The starting design was a 63-residue minibinder that lay with its first helix against a hemerythrin-like domain-containing protein from Pseudomonadota. All structures and changes in binding were computed from predicted interfaces, and none was measured.

Target sequence: MPNALISTAPDFSQPIAVLKHCHDKIRQQLSTLQNLLDHVPQHGSDAQAQQAAHNVMRYFNQSAPHHHADEEHDLLPMLRATATGEDADLLQKLTPEILAEHQQMDRLWLSLNLQLTQIADGAPVQAAPLLSPQDVQQFSAIYSAHMEKEETWIAPMAKRIFNDQQMQQLGAAMQQRRGIPA

Starting binder sequence: MDGMTPDEFEMYLDIAKFLIMQAGERTGDEEATRRALERLYEQMKAYAERHGVSLSRFLSMLQ

This is the structural model for those sequences.
Amino acid sequence: MPNALISTAPDFSQPIAVLKHCHDKIRQQLSTLQNLLDHVPQHGSDAQAQQAAHNVMRYFNQSAPHHHADEEHDLLPMLRATATGEDADLLQKLTPEILAEHQQMDRLWLSLNLQLTQIADGAPVQAAPLLSPQDVQQFSAIYSAHMEKEETWIAPMAKRIFNDQQMQQLGAAMQQRRGIPA
Amino acid sequence: MDGMTPDEFEMYLDIAKFLIMQAGERTGDEEATRRALERLYEQMKAYAERHGVSLSRFLSMLQ
Repeated sequence: MPNALISTAPDFSQPIAVLKHCHDKIRQQLSTLQNLLDHVPQHGSDAQAQQAAHNVMRYFNQSAPHHHADEEHDLLPMLRATATGEDADLLQKLTPEILAEHQQMDRLWLSLNLQLTQIADGAPVQAAPLLSPQDVQQFSAIYSAHMEKEETWIAPMAKRIFNDQQMQQLGAAMQQRRGIPA
Repeated sequence: MDGMTPDEFEMYLDIAKFLIMQAGERTGDEEATRRALERLYEQMKAYAERHGVSLSRFLSMLQ
């Protein structure tokens, strides 16, 4: 009989697909955040709003930092070590932009996290909105443009220039960062 | 899995399900996909039992 204690770890041999999945999850959270803007003024911080705020907070506090770390500590350095010619020129241009965008998104998230905490705790509707439309718009806009830049220029480059060993190396790093046993 | 908080385990479930479904789509092997999802569900049950967390917390992740 197979040993039930042997972990069947997820296969991270397709790490670029995992990074795209993380982008899709972020898009879902941005949509929920937009829906909260409409919901809370009409219904208050009811059970549905509290659950939605918790879900958005869990994702951006837990999963999104791992995603940014995958890019900053593994994907972009491996691309920089591999790319030549036009690919190297593009990385030299885009890498500082991507790093700066991650920092700006982190700063914007600090403000939104505080606002969502009030909704998650059931705070009553006040004269000033519990969730700032301007903050949500700014956060959503920078995140969406950032992901489009990565999906347009970074992910396709990795698919072209990484060999199988590099894909396995990237996948293993992503797995280890999350504490998932081999 | 024992060292994961429930939030970390939810992240694991999301990624694991995605990888299983993607592999199933690539191979067309529906039986292997079903077995992998069953193993993931057993991990979820074992984690919930071991950590005293309601199974219902995780069930939506496998939708």

Along that helix, binder Glu10 formed a salt bridge with target Arg58, and binder Met11 lay against target Ser63, His66 and Arg178. Binder Asp14 engaged target His21 and Lys25, while binder Ile15, Phe18 and Leu19 covered a patch that included target Phe12, Ala17 and Val18. Each design was made from, and compared with, the best one so far, called the template.

The complex with the binder bearing E8D+F18M was predicted to be far looser than with the template, and no reliable pose emerged. Binder Phe18 had rested against target Ala17, Val18 and His21, whereas binder Glu8 had only grazed target Gln62. Loss of the aromatic ring was therefore the likelier cause, although the replacements were not separated. Neither was kept.

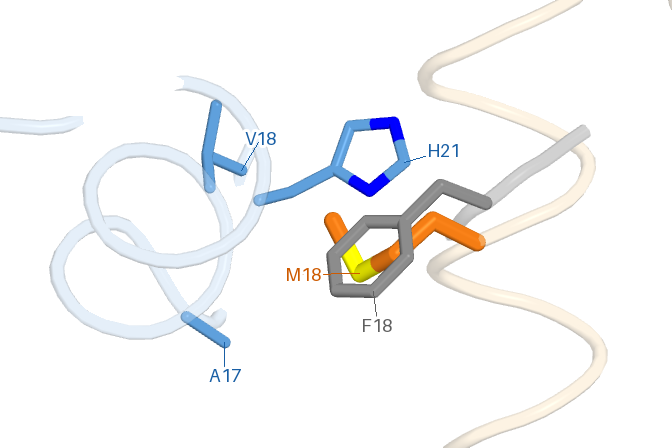
F18M beside target Ala17, Val18 and His21, with the old side chain in gray, the new one in orange and target residues in blue. Only one of the repeated predictions is pictured each time, with dashes for its possible hydrogen bonds; some don't hold up in repeat predictions, and the text doesn't count them.

Judged against the template, the Q22Y design had a firmer modelled hold on the target. Binder Gln22 had scarcely reached target Gln14 and Ala17, but tyrosine settled against both. Its broad ring probably covered this surface better than a flexible amide could. This design became the template.

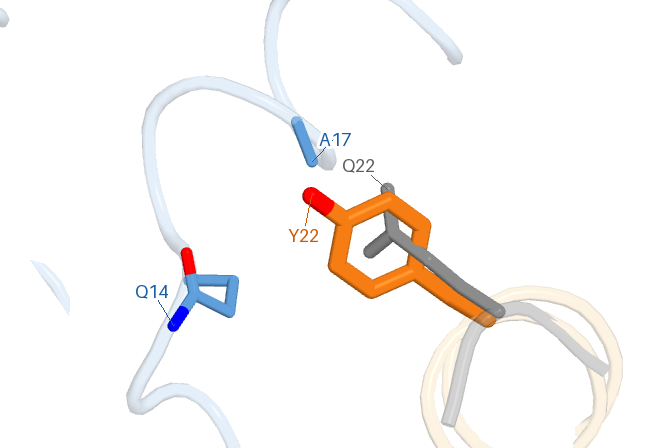
Q22Y beside target Gln14 and Ala17.

Carrying S60E, the binder was expected to attach about as firmly as the template. Neither serine nor glutamate at this position in the third helix made lasting contact with the target, so the added charge presumably had little to act on. Ser60 was retained.

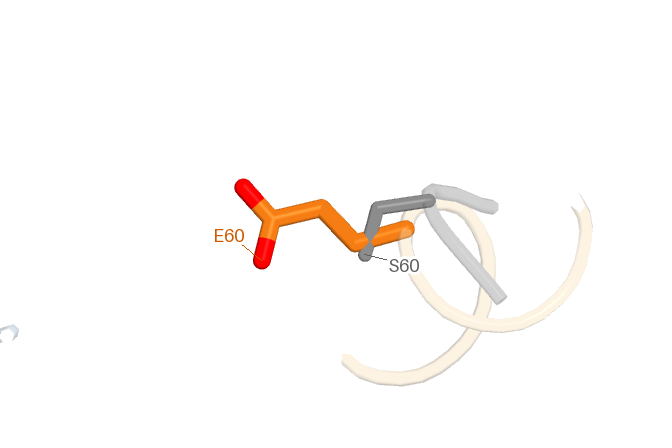
S60E, with no target residue near enough to be drawn.

The predicted effect of Y22Q+Q43E on affinity was detrimental. Restoring glutamine at binder position 22 left only glancing contact with target Gln14 and Ala17, and binder Leu19 parted from target Val18. In the binder's second helix, Glu43 lost the faint contact that Gln43 had made with target Thr8. The decline was consistent with undoing Q22Y, though Q43E may have contributed, and the template stood.

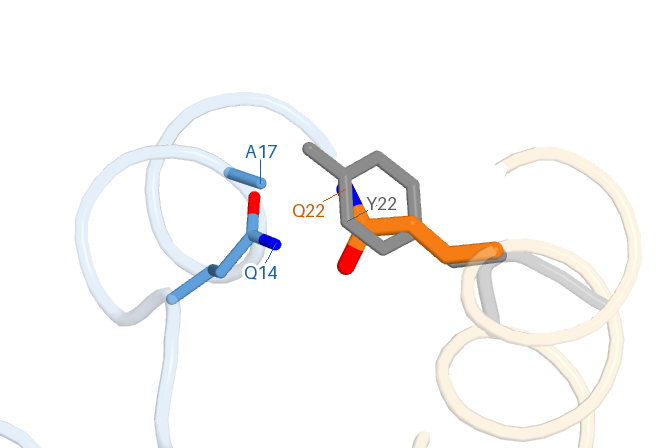
Y22Q beside target Gln14 and Ala17.

E8Y+R39S was expected to weaken the complex greatly. Where binder Glu8 had brushed target Gln62, Tyr8 lay against target His66 and Arg178 and hydrogen-bonded to the backbone of Arg178 and Gly179. However, binder Ser39, in the second helix, lost the arginine's light contact with target Ile6 and Ser7, and binder Met4 came away from target Ile180. New contacts thus did not guarantee improvement. Neither replacement could be blamed alone, and both were dropped.

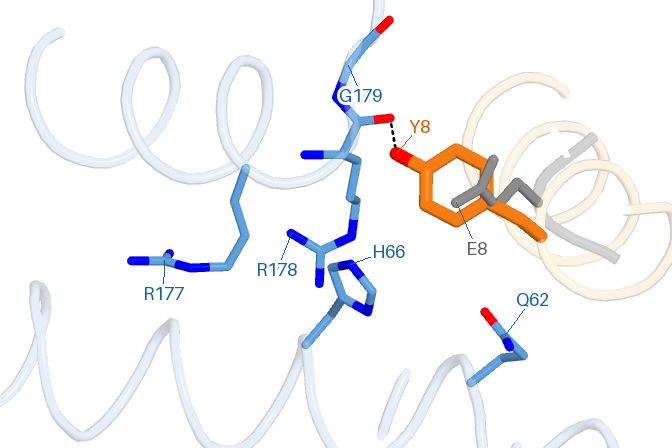
E8Y among target Gln62, His66, Arg178 and Gly179.

For the E8Q design, computed affinity appeared higher than the template's. In place of the glutamate's marginal contact with target Gln62, binder Gln8 skimmed target Arg178 and Gly179. Elsewhere, binder Met4 gained target Pro181 and binder Ile15 gained target Val18, while binder Leu19 lost target Asp11. The light contacts of Gln8 did not explain the gain, though a neutral residue of similar size may have let the helix seat better. E8Q was carried forward.

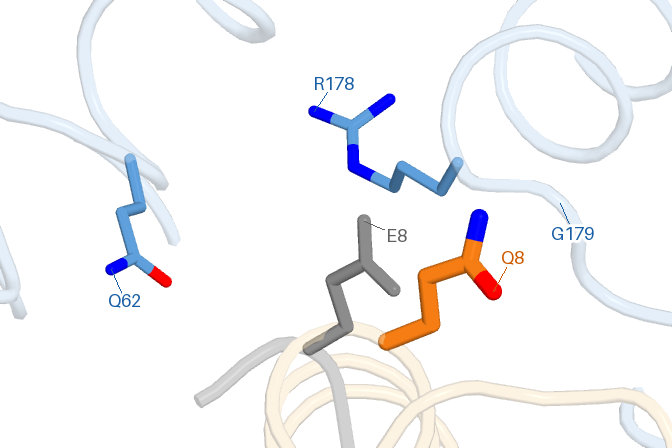
E8Q near target Gln62, Arg178 and Gly179.

With Y22H+M61Q, the modelled complex was looser than with the template. Binder His22 still met target Gln14 and Ala17, but binder Ile15 lost target Val18. In the third helix, binder Gln61 just reached target Lys25, where methionine had made no stable contact. The smaller, more polar histidine ring may have covered its site less well, but its effect was not isolated. The pair was discarded.

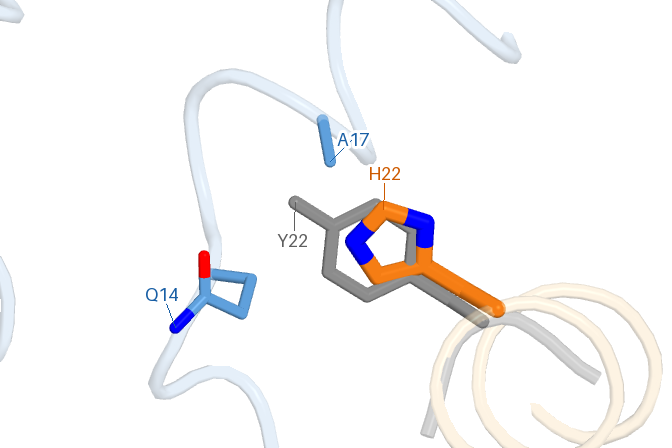
Y22H beside target Gln14 and Ala17.

Relative to the template, the M11E+L55E design held the target more firmly in the prediction. Binder Met11 had leaned against target His66 and Arg178. Glu11 instead hydrogen-bonded to His66, formed a salt bridge with Arg178 and lay against target Ser63, although binder Ile15 lost target Val18. A carboxylate plausibly suited this polar, basic site better than methionine. Binder position 55, in the third helix, had no persistent target contact before or after, making M11E the likelier but unproven source of the gain. Both replacements entered the template.

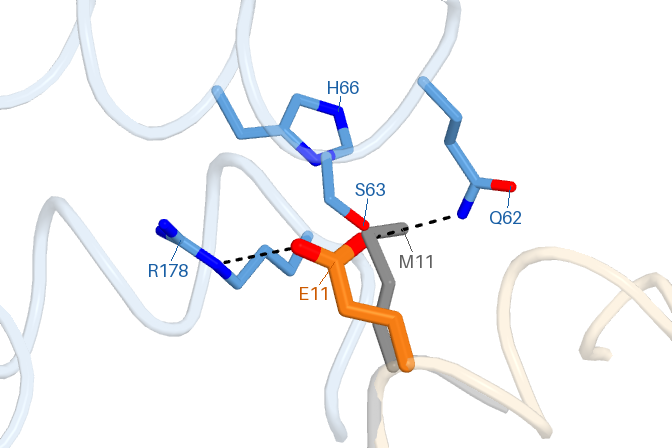
M11E among target Gln62, Ser63, His66 and Arg178.

Carrying D14Y, the binder was predicted to attach far less firmly. Binder Asp14 had made a hydrogen bond to target His21 and a salt bridge to target Lys25. Tyrosine still touched both and reached target Tyr59, and binder Glu11 added contact with target His66, but both polar bonds at position 14 were gone. Extra bulk apparently could not substitute for them, and Asp14 stayed.

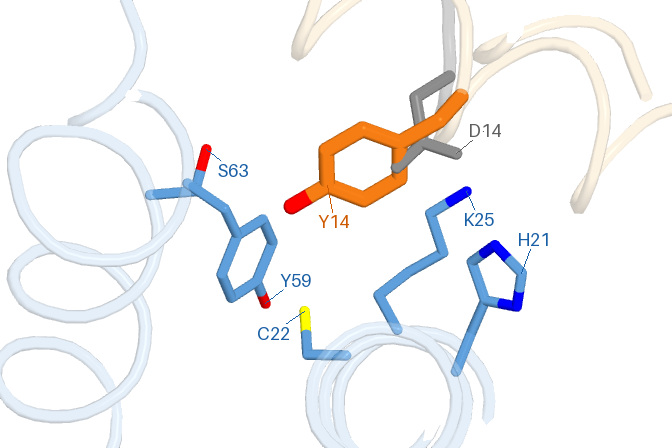
D14Y among target His21, Lys25 and Tyr59.

For E10A, essentially no effect on affinity was expected. Alanine gave up the salt bridge from binder Glu10 to target Arg58 and hardly reached that residue. At the same time, the positive charge of binder Arg57 no longer sat close to Arg58, and binder Glu11 added contact with target His66. These changes may have offset the loss, or the bridge may have been worth little. The template was unchanged.

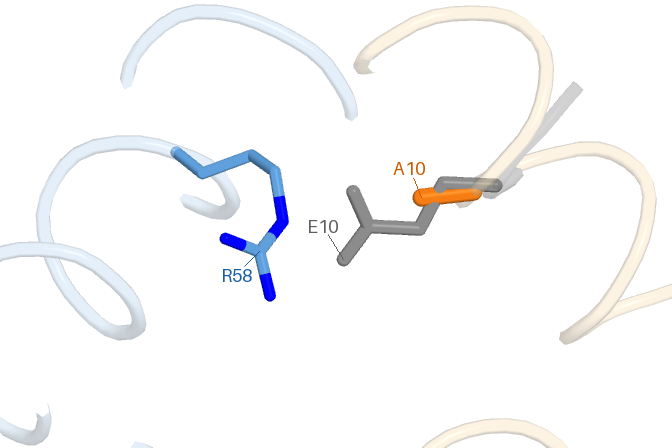
E10A beside target Arg58.

Q8E+D14Q was predicted to weaken the complex severely. Binder Gln14 still lay against target Lys25 but had neither the salt bridge to it nor the hydrogen bond to target His21. Binder Glu8 only grazed target Gln62, the pose shifted, and binder Ile15 lost target Arg178. Undoing E8Q and removing the Asp14 carboxylate probably both contributed, in unknown proportions, and neither replacement was kept.

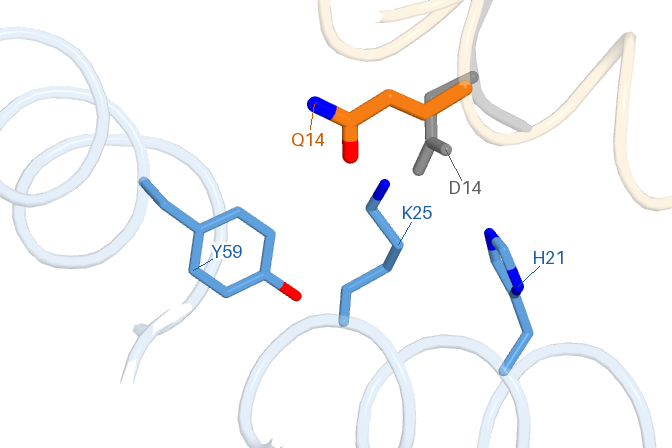
D14Q near target His21, Lys25 and Tyr59.

The F18W design's computed affinity appeared far lower than the template's. Tryptophan met the same target residues as phenylalanine, Ala17, Val18 and His21, and binder Arg39 gained contact with target Thr8. The contacts alone did not account for the drop, but the larger ring may have fitted poorly against the target helix. The replacement was rejected.

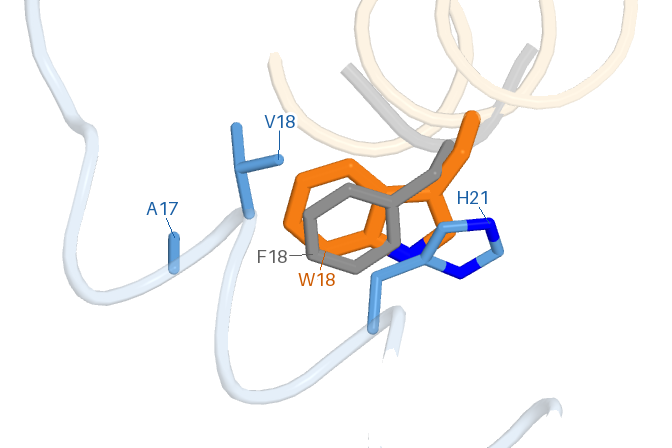
F18W beside target Ala17, Val18 and His21.

The complex formed with the F18Y binder was modelled as looser than that of the template. Binder Tyr18 hydrogen-bonded to the backbone of target Ala17 and stayed against Ala17 and His21, but lost target Val18. The decline was milder than with tryptophan, suggesting that the ring suited the site while the hydroxyl cost more than its bond returned. The template stood.

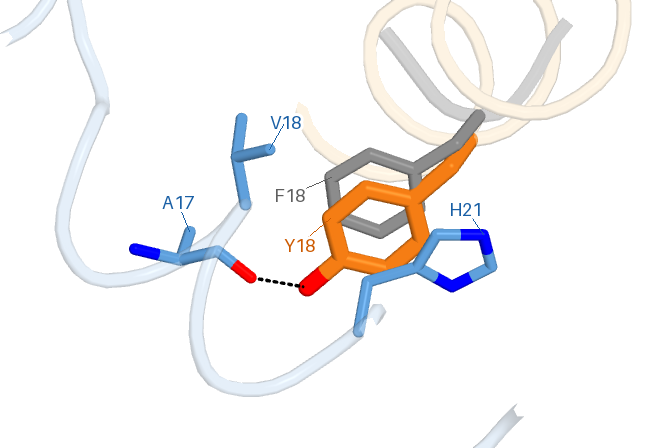
F18Y beside target Ala17, Val18 and His21.

Judged against the template, the F18L design's predicted hold was much looser. Binder Leu18 kept target Val18 and His21 but no longer reached Ala17. Binder Ile15 gained target Val18 and binder Tyr22 hydrogen-bonded to target Gln14, yet these additions did not compensate. Hydrophobicity without a flat ring seemed insufficient, and Phe18 was retained.

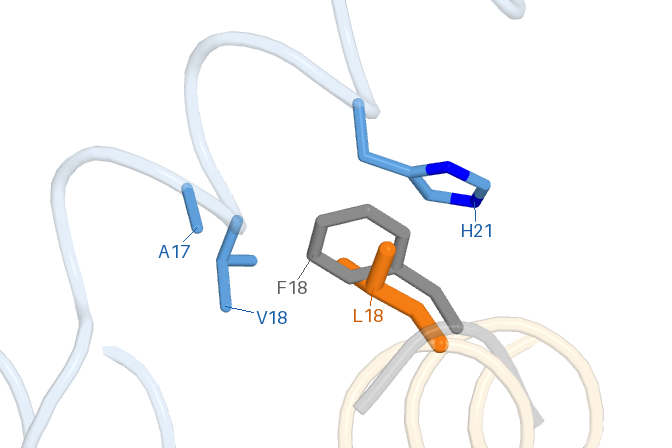
F18L beside target Ala17, Val18 and His21.

Carrying D14N+I15E, the binder was expected to attach much less firmly, and it could not be placed on the target with confidence. Asparagine removed the charge that had paired binder Asp14 with target Lys25. Glutamate introduced a charge where binder Ile15 had rested against target Phe12 and Arg178. Either could have disrupted the interface, and neither was carried forward.

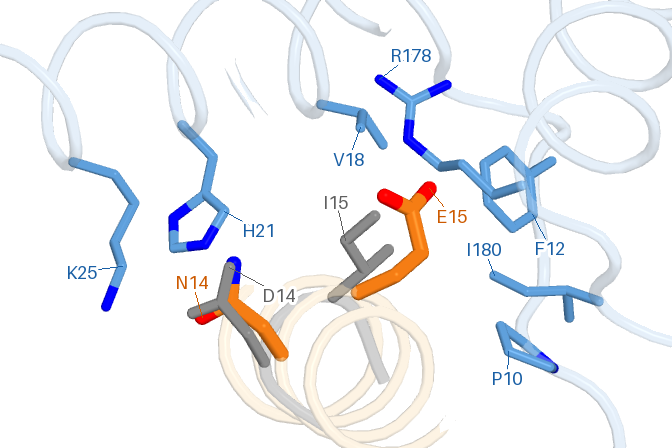
D14N+I15E laid onto the earlier design's pose, near target Phe12, Val18, His21, Lys25 and Arg178.

The best design overall carried E8Q+M11E+Q22Y+L55E. It was predicted to bind far better than the starting design, through a confidently modelled interface.

Final binder sequence: MDGMTPDQFEEYLDIAKFLIMYAGERTGDEEATRRALERLYEQMKAYAERHGVSESRFLSMLQ

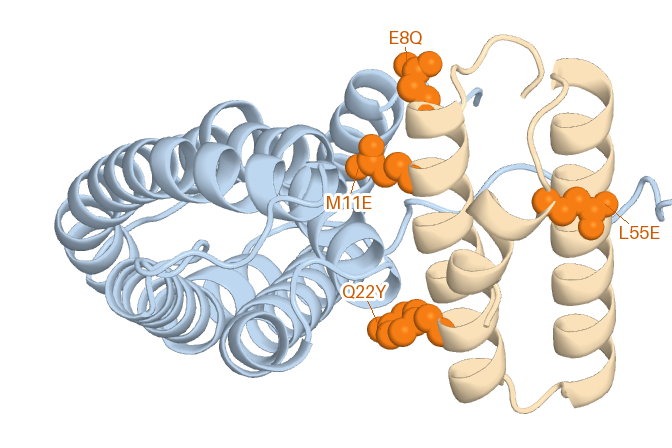
The final complex, with the target in pale blue, the binder in pale orange and side chains that differ from the start as orange spheres.

Taken together, the predictions favored a first helix anchored by binder Asp14, whose carboxylate served target His21 and Lys25, and binder Phe18, whose unsubstituted ring met target Ala17, Val18 and His21. They also favored tyrosine at binder position 22, against target Gln14 and Ala17, and neutral glutamine at position 8. Glutamate at binder position 11 appeared to suit target His66 and Arg178, though it was introduced only alongside L55E. Nonpolar binder Ile15 and Leu19 covered target Phe12, while binder Met1, Met4 and Tyr12 lay along the target loop holding Ile180 and Pro181. The replacements tried at binder positions 10 and 60 mattered little.

The predictions disfavored a larger, hydroxylated or aliphatic side chain at binder position 18, and every design that lacked the carboxylate at position 14. Tyrosine at position 8, glutamate at 15 and histidine at 22 also looked best avoided, with less certainty because each came with a second replacement.